# Mutating a nanobody against yeast YDL144C

The target is the uncharacterized protein YDL144C from Saccharomyces cerevisiae.

Target sequence: MSRILVIGAGGVGVITALSLWLKKESDVSLVVRSDYDRVLKHGYTIESCDYGRLEGWRPHHIYSSVEDAASAADNQGYNYIVVTTKNIIDGPVNSRVSNIIRPVLEKNKELHGPQLTTHILLVQNGIDIEKEIWAEFPREQYRYTVLSGIQLIGSTKIGSGHISQVGQDHLSCGAFDPQDAAAIQAANDFVRMYSNEGQNFVEFDPRVRYSRWKKLLYNAAINTSTALVGLDVPRCLEFGVNKKSTEIEVFHPAMREIIAIAASEGIIIEEEFITMFTEITRKKVFKPSMCVDCEKGQLMELEVILGNPIRIAKRNGVATPTLSILYNLLVLVQAKLKERKGLLKFDEKTATLVDE

Starting nanobody (VHH), numbered sequentially along the chain: QLQLVESGGGLVQAGGSLRLSCTASGSTESMGWFRQGPGKEREFVAVISDSGGKTYYVDSVKGRFTISRDNAKNTLYLQMNSLKSEDTAVYYCAASGYSGSSSDYWGKGTRVTVSS

Co-folded model of the target and the binder:
């Protein structure tokens, strides 16, 4: 029986834990930060289009922190670490994925040495998100694989301990390194453990890099633009000059730049996807996740969605005029969010940033 | 260690044509061409998939350059037509490794000079 630690108890994380728990093939632990006491006492209330209504639900174990999960007296080591948190690499140092998972990797190594391979599943947006893991955990010292989860789900925390899932769960899971046989096997095993007899849709992804670059067309062009202006997709499209300028002058150029960057990395994305992604939410009055995060006063996944592709473009000599404007404006929005959260301080007497 | 060796560079008049080759010491996934003009940073030019079935070109060369490969010979080609002075550069062959994990492979380059 696999021991699975799910990190992040937002709408995605809780439904991920629920799906694994319902399958009855895994020992499921969940890290619940701010809602820990509420969930410990009363459990979750879940309203799911896939799994029905549950009241008082808990996975097998809950913890208030990753450190507590790792140091638990009955911890026998985790086979899987499933990271569902937002990846804010320009945020606080303790929010970096490598720092978040380190206590579990160290404990697994203490308990089992080289005999336990830890499978790290990143259910996060963006590209190059695995690179921090490779850099921080040398393969000479740690036994692990890195897996990619692309999850399309309409699941939201609507109150303390209350989850509403209105969009059907679709997970694509694969190995970041297509030559790593252990990672491929672990991804296929996770697909089997997550699948619930047609209640959700789960598939193995043999081309993780292609899938993430393709999804980035939408994220880098539409998530970013909507977050910058605070509008849903239909309003962005209808409010444009002649109802056309947003798609012709902003969305399409940004998407073409992503295609060029992916191509410079050897990933060829079909231009037909520009039209497909522009049209998929044209008639859906809906704010993409980055826009929602910004409106909630939360930091955005800016670096993994825009910063990383722009850095690749600079390295490879690919022009990104549209993405660079979007990125630099959103850097200012992110700084405003950081200032409101007390993570950044501006000295108005000197008109300069206060360093720590 | 995968090795890439470019050839076919030279001096050519504006409007002329030139064909570059790059021989790899073993099998590769995607392969591509980059270039570095005088006083400029290296820039991406074109890429071809492992099977040769898909290609991508930057706008500045689209319609003038054709990338192709012969997998039986482990050889990548770039046919350059209607050459312009701004095409003057050292051209580099690049290939992705099978893992895609740590580093790509590069040739040492071949010089193309387009005279007016």
């Amino acid at each position: 029986m696999s021991r699975i630690l799910v990190i992040g108890a937002g709408g995605v994380g809780v439904i991920t834990a629920l799906s694994l728990w319902l399958k009855k093939e895994s020992d499921v632990s969940l890290v619940v930060r701010s809602d820990y006491d509420r969930v410990l006492k009363h459990g979750y209330t879940i309203e799911s289009c896939d799994y029905g209504r549950l009241e008082g639900w808990r996975p097998h174990h809950i913890y208030s922190s990753v450190e507590d999960a790792a140091s638990a007296a009955d911890n026998q080591g985790y086979n899987y670490i499933v990271v569902t948190t937002k990846n804010i690499i320009d945020g606080p140092v303790n929010s970096r994925v490598s720092n978040i998972i380190r206590p579990v990797l160290e404990k697994n190594k203490e308990l089992h040495g080289p005999q336990l391979t830890t499978h790290i599943l990143l259910v996060q947006n963006g590209i190059d998100i695995e690179k921090e893991i490779w850099a921080e955990f040398p393969r000479e010292q740690y036994r692990y694989t890195v897996l990619s989860g692309i999850q399309l789900i309409g699941s939201t925390k609507i109150g303390s301990g209350h989850i509403s899932q209105v969009g059907q769960d679709h997970l694509s899971c694969g190995a970041f390194d297509p030559q790593d046989a252990a990672a491929i096997q672990a991804a296929n095993d996770f697909v089997r453990m997550y699948s619930n007899e047609g209640q959700n849709f789960v598939e193995f992804d043999p081309r993780v890099r292609y899938s993430r670059w393709k999804k980035l067309l939408y994220n880098a062009a539409i998530n970013t633009s909507t977050a910058l202006v605070g509008l849903d997709v239909p309003r962005c499209l209808e409010f444009g000059v002649n109802k056309k300028s947003t798609e012709i002058e902003v969305f399409h150029p940004a998407m073409r730049e992503i295609i060029a960057i992916a191509a410079s990395e050897g990933i060829i994305i079909e231009e037909e996807f520009i039209t497909m992604f522009t049209e998929i939410t044209r008639k859906k009055v809906f704010k993409p996740s980055m826009c929602v995060d910004c409106e909630k006063g939360q930091l955005m996944e800016l670096e993994v969605i825009l910063g990383n592709p722009i850095r690749i473009a600079k390295r490879n000599g690919v022009a990104t005029p549209t993405l660079s404007i979007l990125y630099n404006l959103l850097v200012l929005v992110q700084a405003k969010l950081k200032e409101r959260k007390g993570l950044l301080k501006f000295d108005e007497k000197t008109a300069t940033l206060v360093d720590e | 260690q995968l090795q890439l060796v470019e050839s076919g560079g030279g001096l050519v008049q504006a409007g002329g044509s030139l064909r570059l080759s790059c021989t790899a010491s073993g099998s590769t996934e995607s392969m591509g061409w980059f270039r570095q003009g005088p006083g400029k940073e290296r820039e991406f030019v074109a890429v071809i998939s492992d099977s040769g079935g898909k290609t991508y070109y930057v706008d500045s060369v689209k319609g003038r350059f054709t990338i192709s490969r012969d997998n039986a010979k482990n050889t990548l080609y770039l046919q350059m037509n209607s050459l312009k002075s701004e095409d003057t550069a050292v051209y580099y062959c690049a290939a992705s490794g099978y893992s895609g994990s740590s580093s790509d492979y590069w040739g040492k380059g071949t010089r193309v000079t387009v005279s007016s």

All structures and effects on binding here are computed, so they are plausible predictions rather than measurements.

## Trial 1: V47I, K54M, Y56L

The triple mutant V47I, K54M, Y56L underperforms the starting design in silico by a wide margin. Originally, binder Val47 and Tyr56 together cover a hydrophobic patch formed by target Ile259, Ala260, Ala263 and Ile268. Binder Lys54 lies against target Ile268 and forms a salt bridge with Glu270.

The mutant cannot be placed reliably on the target. Losing the charge, losing the aromatic ring or crowding position 47 could each be responsible. The starting design remains the current lead.

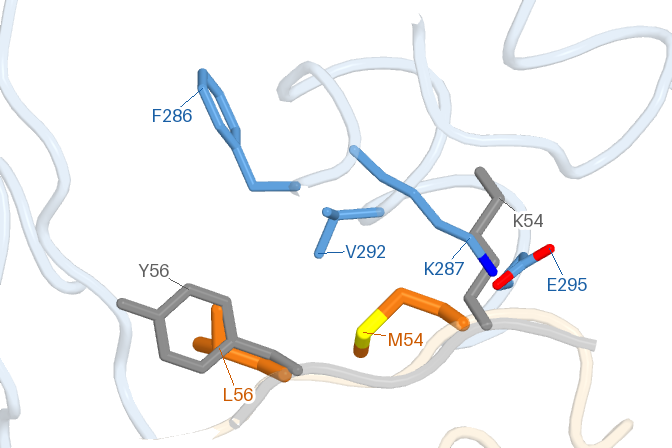
K54M and Y56L, with the old binder laid onto the new pose, showing old side chains in gray, new ones in orange, and target Phe286, Lys287, Val292 and Glu295 in blue. Dashes in these pictures mark polar contacts in a single prediction; the discussion ignores those that don't recur across predictions.

## Trial 2: K54A, S99F

With K54A and S99F, the design heavily underperforms the current lead in silico and is dropped. Its placement is again uncertain. Alanine cannot reproduce the lysine's contacts with target Ile268 and Glu270, while phenylalanine adds bulk where binder Ser99 only grazes target Asp177 and Gln179. Both trials so far remove Lys54, which suggests that it matters, although neither isolates it.

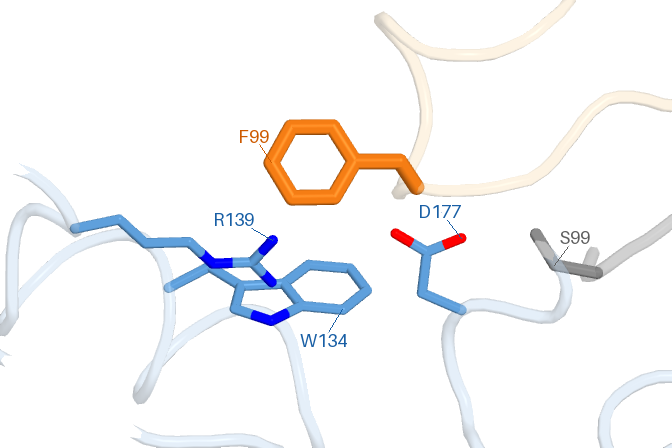
S99F, with the old binder laid onto the new pose, and target Trp134, Arg139 and Asp177.

## Trial 3: S96R, S101R, S103W

Together, S96R, S101R and S103W outperform the current lead in silico, and all are carried forward. The three serines offer little or no contact. Binder Trp103 now rests against target Ser264, Glu265 and Gly266 and hydrogen-bonds to the Ser264 backbone. Binder Arg96 reaches target Gly266 and the backbone of Glu265, while binder Arg101 meets target Trp134 and pairs with Asp177.

The added contact plausibly outweighs the arginines' proximity to positively charged target Arg209 and Arg139, but no single mutation can take the credit.

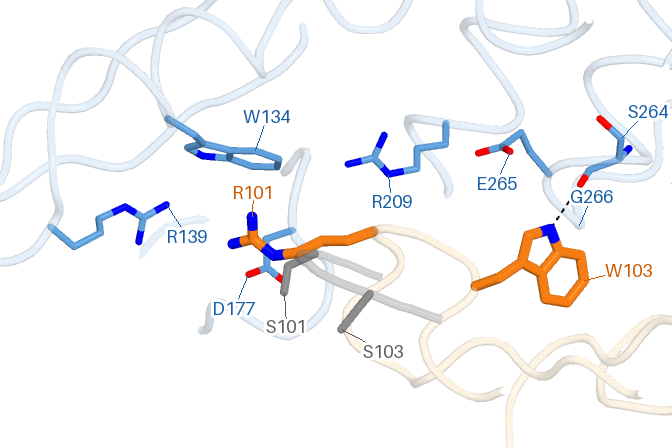
S103W and S101R, with the old binder laid onto the new pose, and target Trp134, Arg139, Asp177, Arg209 and Ser264 to Gly266.

## Trial 4: S30T, W103F

S30T with W103F slightly outperforms the current lead in silico and replaces it. Binder Thr30 keeps the serine's hydrogen bond to the backbone of target Gly266. Binder Phe103 covers the same target residues as tryptophan without the hydrogen bond, so ring packing may be what counts here.

Elsewhere, binder Arg96 loses its bond to target Glu265, and binder Arg101 loses both its salt bridge to target Asp177 and its unfavorable approach to Arg139. These contacts do not clearly explain the small gain.

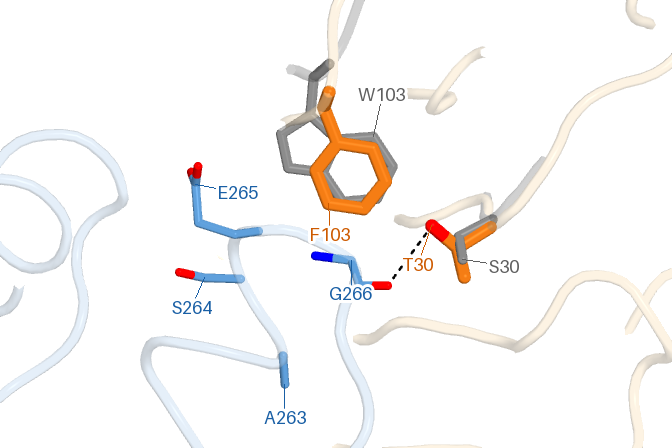
W103F and S30T with target Ala263, Ser264, Glu265 and Gly266.

## Trial 5: T30S, V58I, Y98W

Combining T30S, V58I and Y98W leaves the design level with the current lead in silico, and it is not kept. Binder Ser30 retains the hydrogen bond to target Gly266, and binder Trp98 leans on target Gln179 as tyrosine does. Position 58 makes no lasting contact with either side chain. Binder Val47 also reaches target Gly266, without evident benefit.

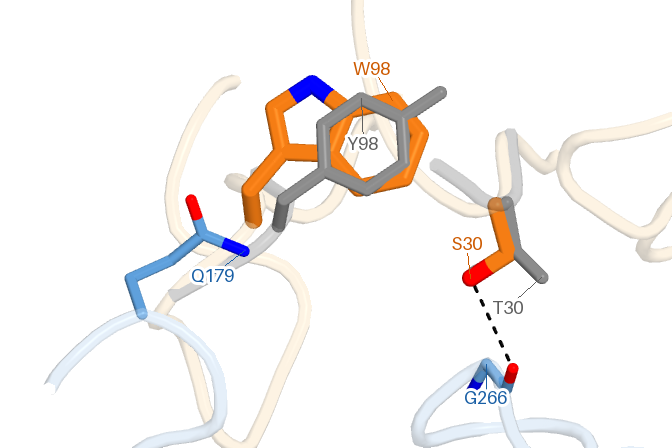
Y98W and T30S with target Gln179 and Gly266.

## Trial 6: R96T, S102R

The R96T, S102R variant underperforms in silico, so the current lead stands. Binder Thr96 gives up the arginine's contact with target Gly266, and binder Thr30 loses its hydrogen bond to that residue. Binder Arg102 gains salt bridges to target Asp128 and Glu265 but sits near Lys131 and Arg209, while binder Arg101 pairs again with target Asp177. Salt bridges on such a mixed-charge surface apparently do not make up for reduced contact at Gly266.

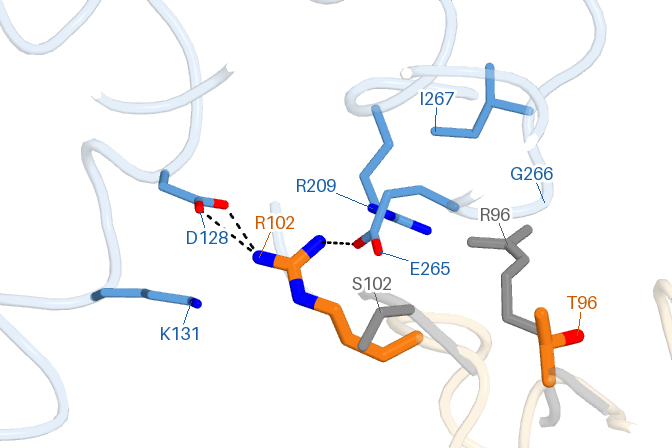
S102R and R96T with target Asp128, Lys131, Arg209 and Glu265 to Ile267.

## Trial 7: E29D, T30S, Y98W

In silico, E29D, T30S and Y98W roughly match the current lead, which stays. Binder position 29 has no stable partner with either acid, and positions 30 and 98 keep their contacts. Binder Val47 picks up target Gly266, and binder Arg96 regains its bond to the target Glu265 backbone, yet the outcome hardly moves.

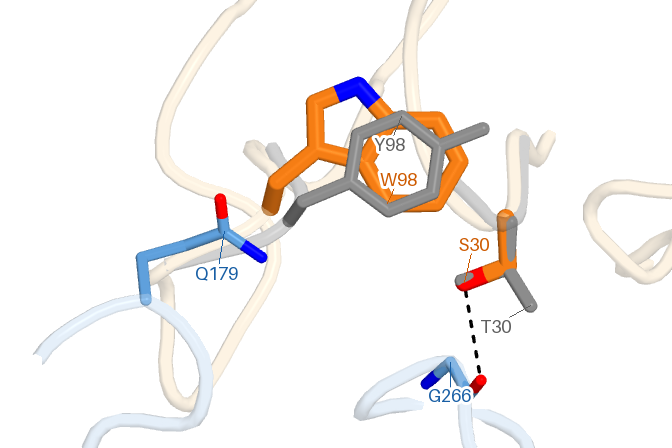
Y98W and T30S beside target Gln179 and Gly266.

## Trial 8: R96F, Y98T

R96F plus Y98T underperforms the current lead in silico and is set aside. Binder Phe96 contacts target Glu265 and Gly266 and removes the like-charge approach to Arg209. Binder Thr98 hydrogen-bonds through its backbone to target Gln179 but lacks the ring's packing, and binder Arg101 gains a bond to the target Phe176 backbone.

As in trial 6, replacing Arg96 coincides with losing the hydrogen bond from binder Thr30 to target Gly266. Arginine may help seat this region, though the missing ring at 98 could also explain the result.

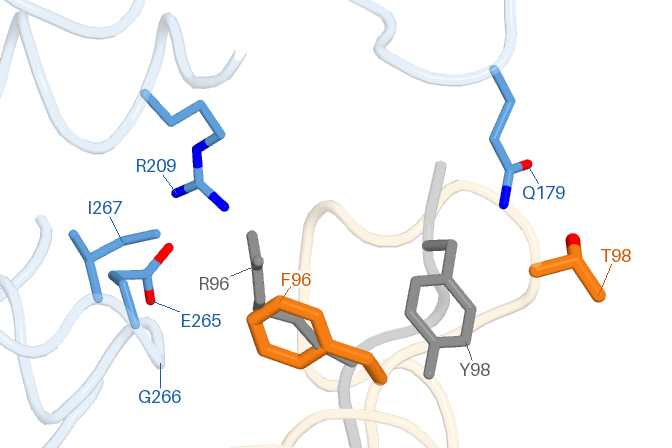
R96F and Y98T with target Gln179, Arg209 and Glu265 to Ile267.

## Trial 9: T30S, Y98W

On their own, T30S and Y98W narrowly outperform the current lead in silico, and both are adopted. Binder Ser30 still hydrogen-bonds to target Gly266, and binder Trp98 still lies against target Gln179. The larger ring may cover the glutamine better. However, the same pair gives no gain alongside a third mutation in trials 5 and 7, so any advantage looks marginal.

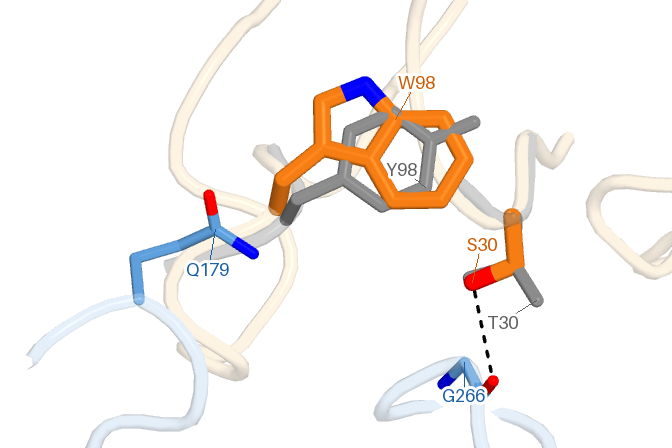
Y98W and T30S, shown with target Gln179 and Gly266.

## Trial 10: R101E

R101E performs on a par with the current lead in silico and is not retained. Binder Arg101 by now only brushes target Arg209. Glutamate forms a salt bridge with that residue and a hydrogen bond to target Trp134, but approaches negatively charged target Glu130. These effects may cancel, or the position may simply contribute little.

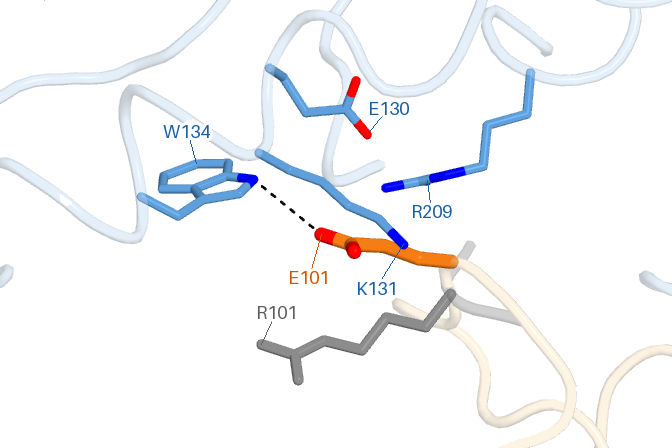
R101E with target Glu130, Lys131, Trp134 and Arg209.

## Trial 11: S49D, D50S, K54R

S49D, D50S and K54R make no appreciable difference in silico, leaving the current lead in place. Before and after, binder position 49 only skims target Ile268, and position 50 has no persistent contact. Binder Arg54 preserves the contact with target Ile268 and the salt bridge to Glu270, though it nears Arg207. Binder Arg101 adds interactions with target Glu130 and Arg209. Set against trials 1 and 2, this supports a preference for a long, positive side chain at 54.

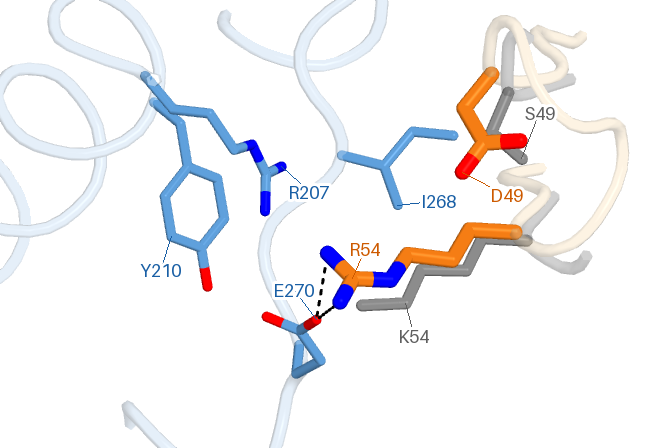
K54R and S49D with target Arg207, Tyr210, Ile268 and Glu270.

## Trial 12: A95T, W98Y

A design carrying A95T and W98Y underperforms the current lead in silico and is discarded. Binder Tyr98 keeps contact with target Gln179 and adds a hydrogen bond from its own backbone, and the backbone of binder Arg101 bonds to target Arg209. However, binder Arg96 no longer rests on target Gly266. Position 95 has no stable target contact either way, so the branched threonine may act indirectly by shifting its neighbor.

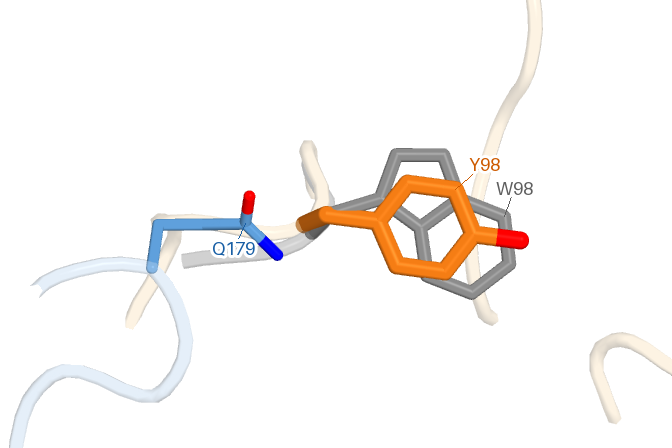
W98Y with target Gln179.

## Trial 13: W98Y, S102A

Pairing W98Y with S102A gives a near tie in silico, and the current lead is unchanged. Either ring at binder position 98 contacts target Gln179, and either small residue at 102 scarcely reaches target Glu265. A new salt bridge from binder Arg101 to target Asp128 brings no visible gain. Because tyrosine is tolerated here, A95T is the likelier cause of the decline in trial 12.

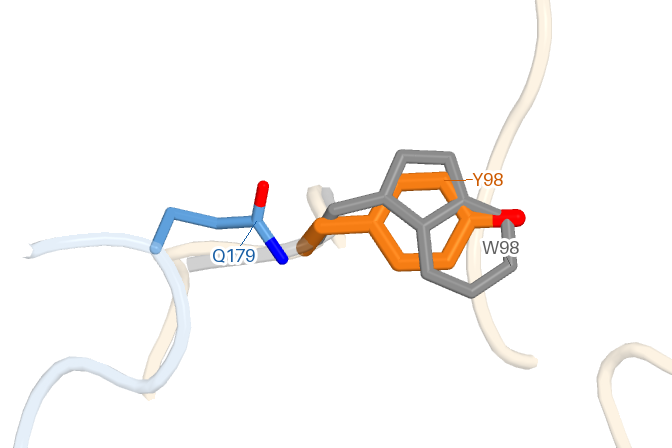
W98Y beside target Gln179.

## Trial 14: S99G, G100S

The swap S99G, G100S comes out even with the current lead in silico and is not carried forward. Binder position 99 stays at the fringe of target Asp177 to Gln179, as position 100 does at target Arg209. Binder Trp98 loses its packing against target Gln179. This is perhaps offset as binder Lys54 settles against target Glu270 and binder Arg96 bonds to the target Glu265 backbone.

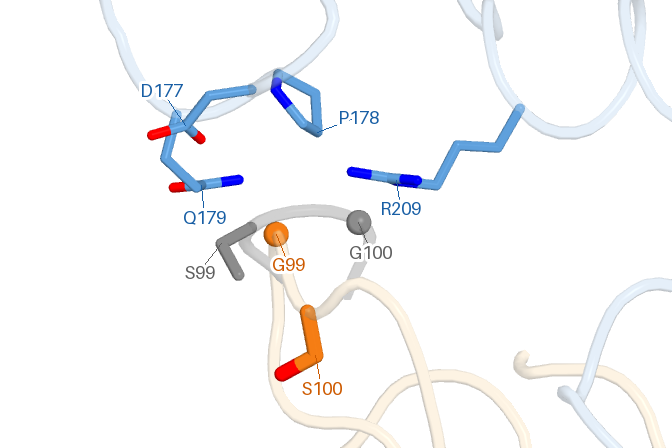
S99G and G100S with target Asp177, Pro178, Gln179 and Arg209.

## Final design: S96R, Y98W, S101R, S103F

The best design comes from trial 9. It far outperforms the start in silico, and its interface is predicted with confidence.

Final sequence: QLQLVESGGGLVQAGGSLRLSCTASGSTESMGWFRQGPGKEREFVAVISDSGGKTYYVDSVKGRFTISRDNAKNTLYLQMNSLKSEDTAVYYCAARGWSGRSFDYWGKGTRVTVSS

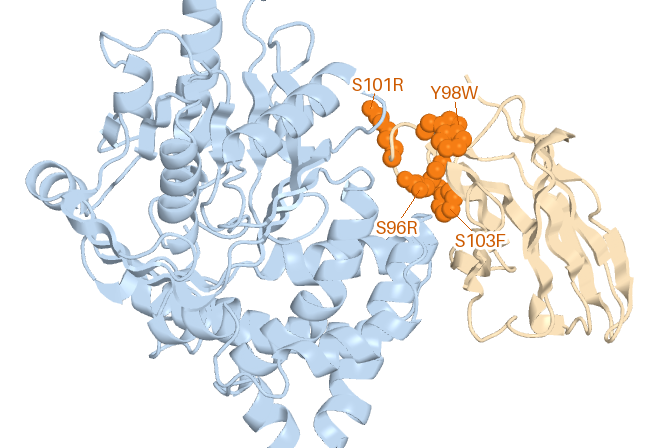
The final complex, with the target in pale blue, the binder in pale orange and the side chains that differ from the start as orange spheres.

## What the target wants from a binder

The predictions favor a binder that covers target Ile259 to Glu270. Binder Val47 and Tyr56 supply hydrophobic contact around target Ala263, and lysine or arginine at 54 lies along target Ile268 to pair with Glu270. Binder Phe34, Glu43 and Phe44 engage target Asn316 to Val318, though no trial varies them.

Around target Gly266, the preferred binder residues are serine or threonine at 30 for a hydrogen bond to the backbone, arginine at 96 and an aromatic ring at 103. Tryptophan or tyrosine at 98 suits target Gln179. These preferences are inferred from grouped mutations.

The predictions disfavor designs that remove the positive charge at 54, replace Arg96 or put threonine at 95. Extra salt bridges from binder positions 101 and 102 to the target's mixed-charge surface do not reliably improve predicted binding.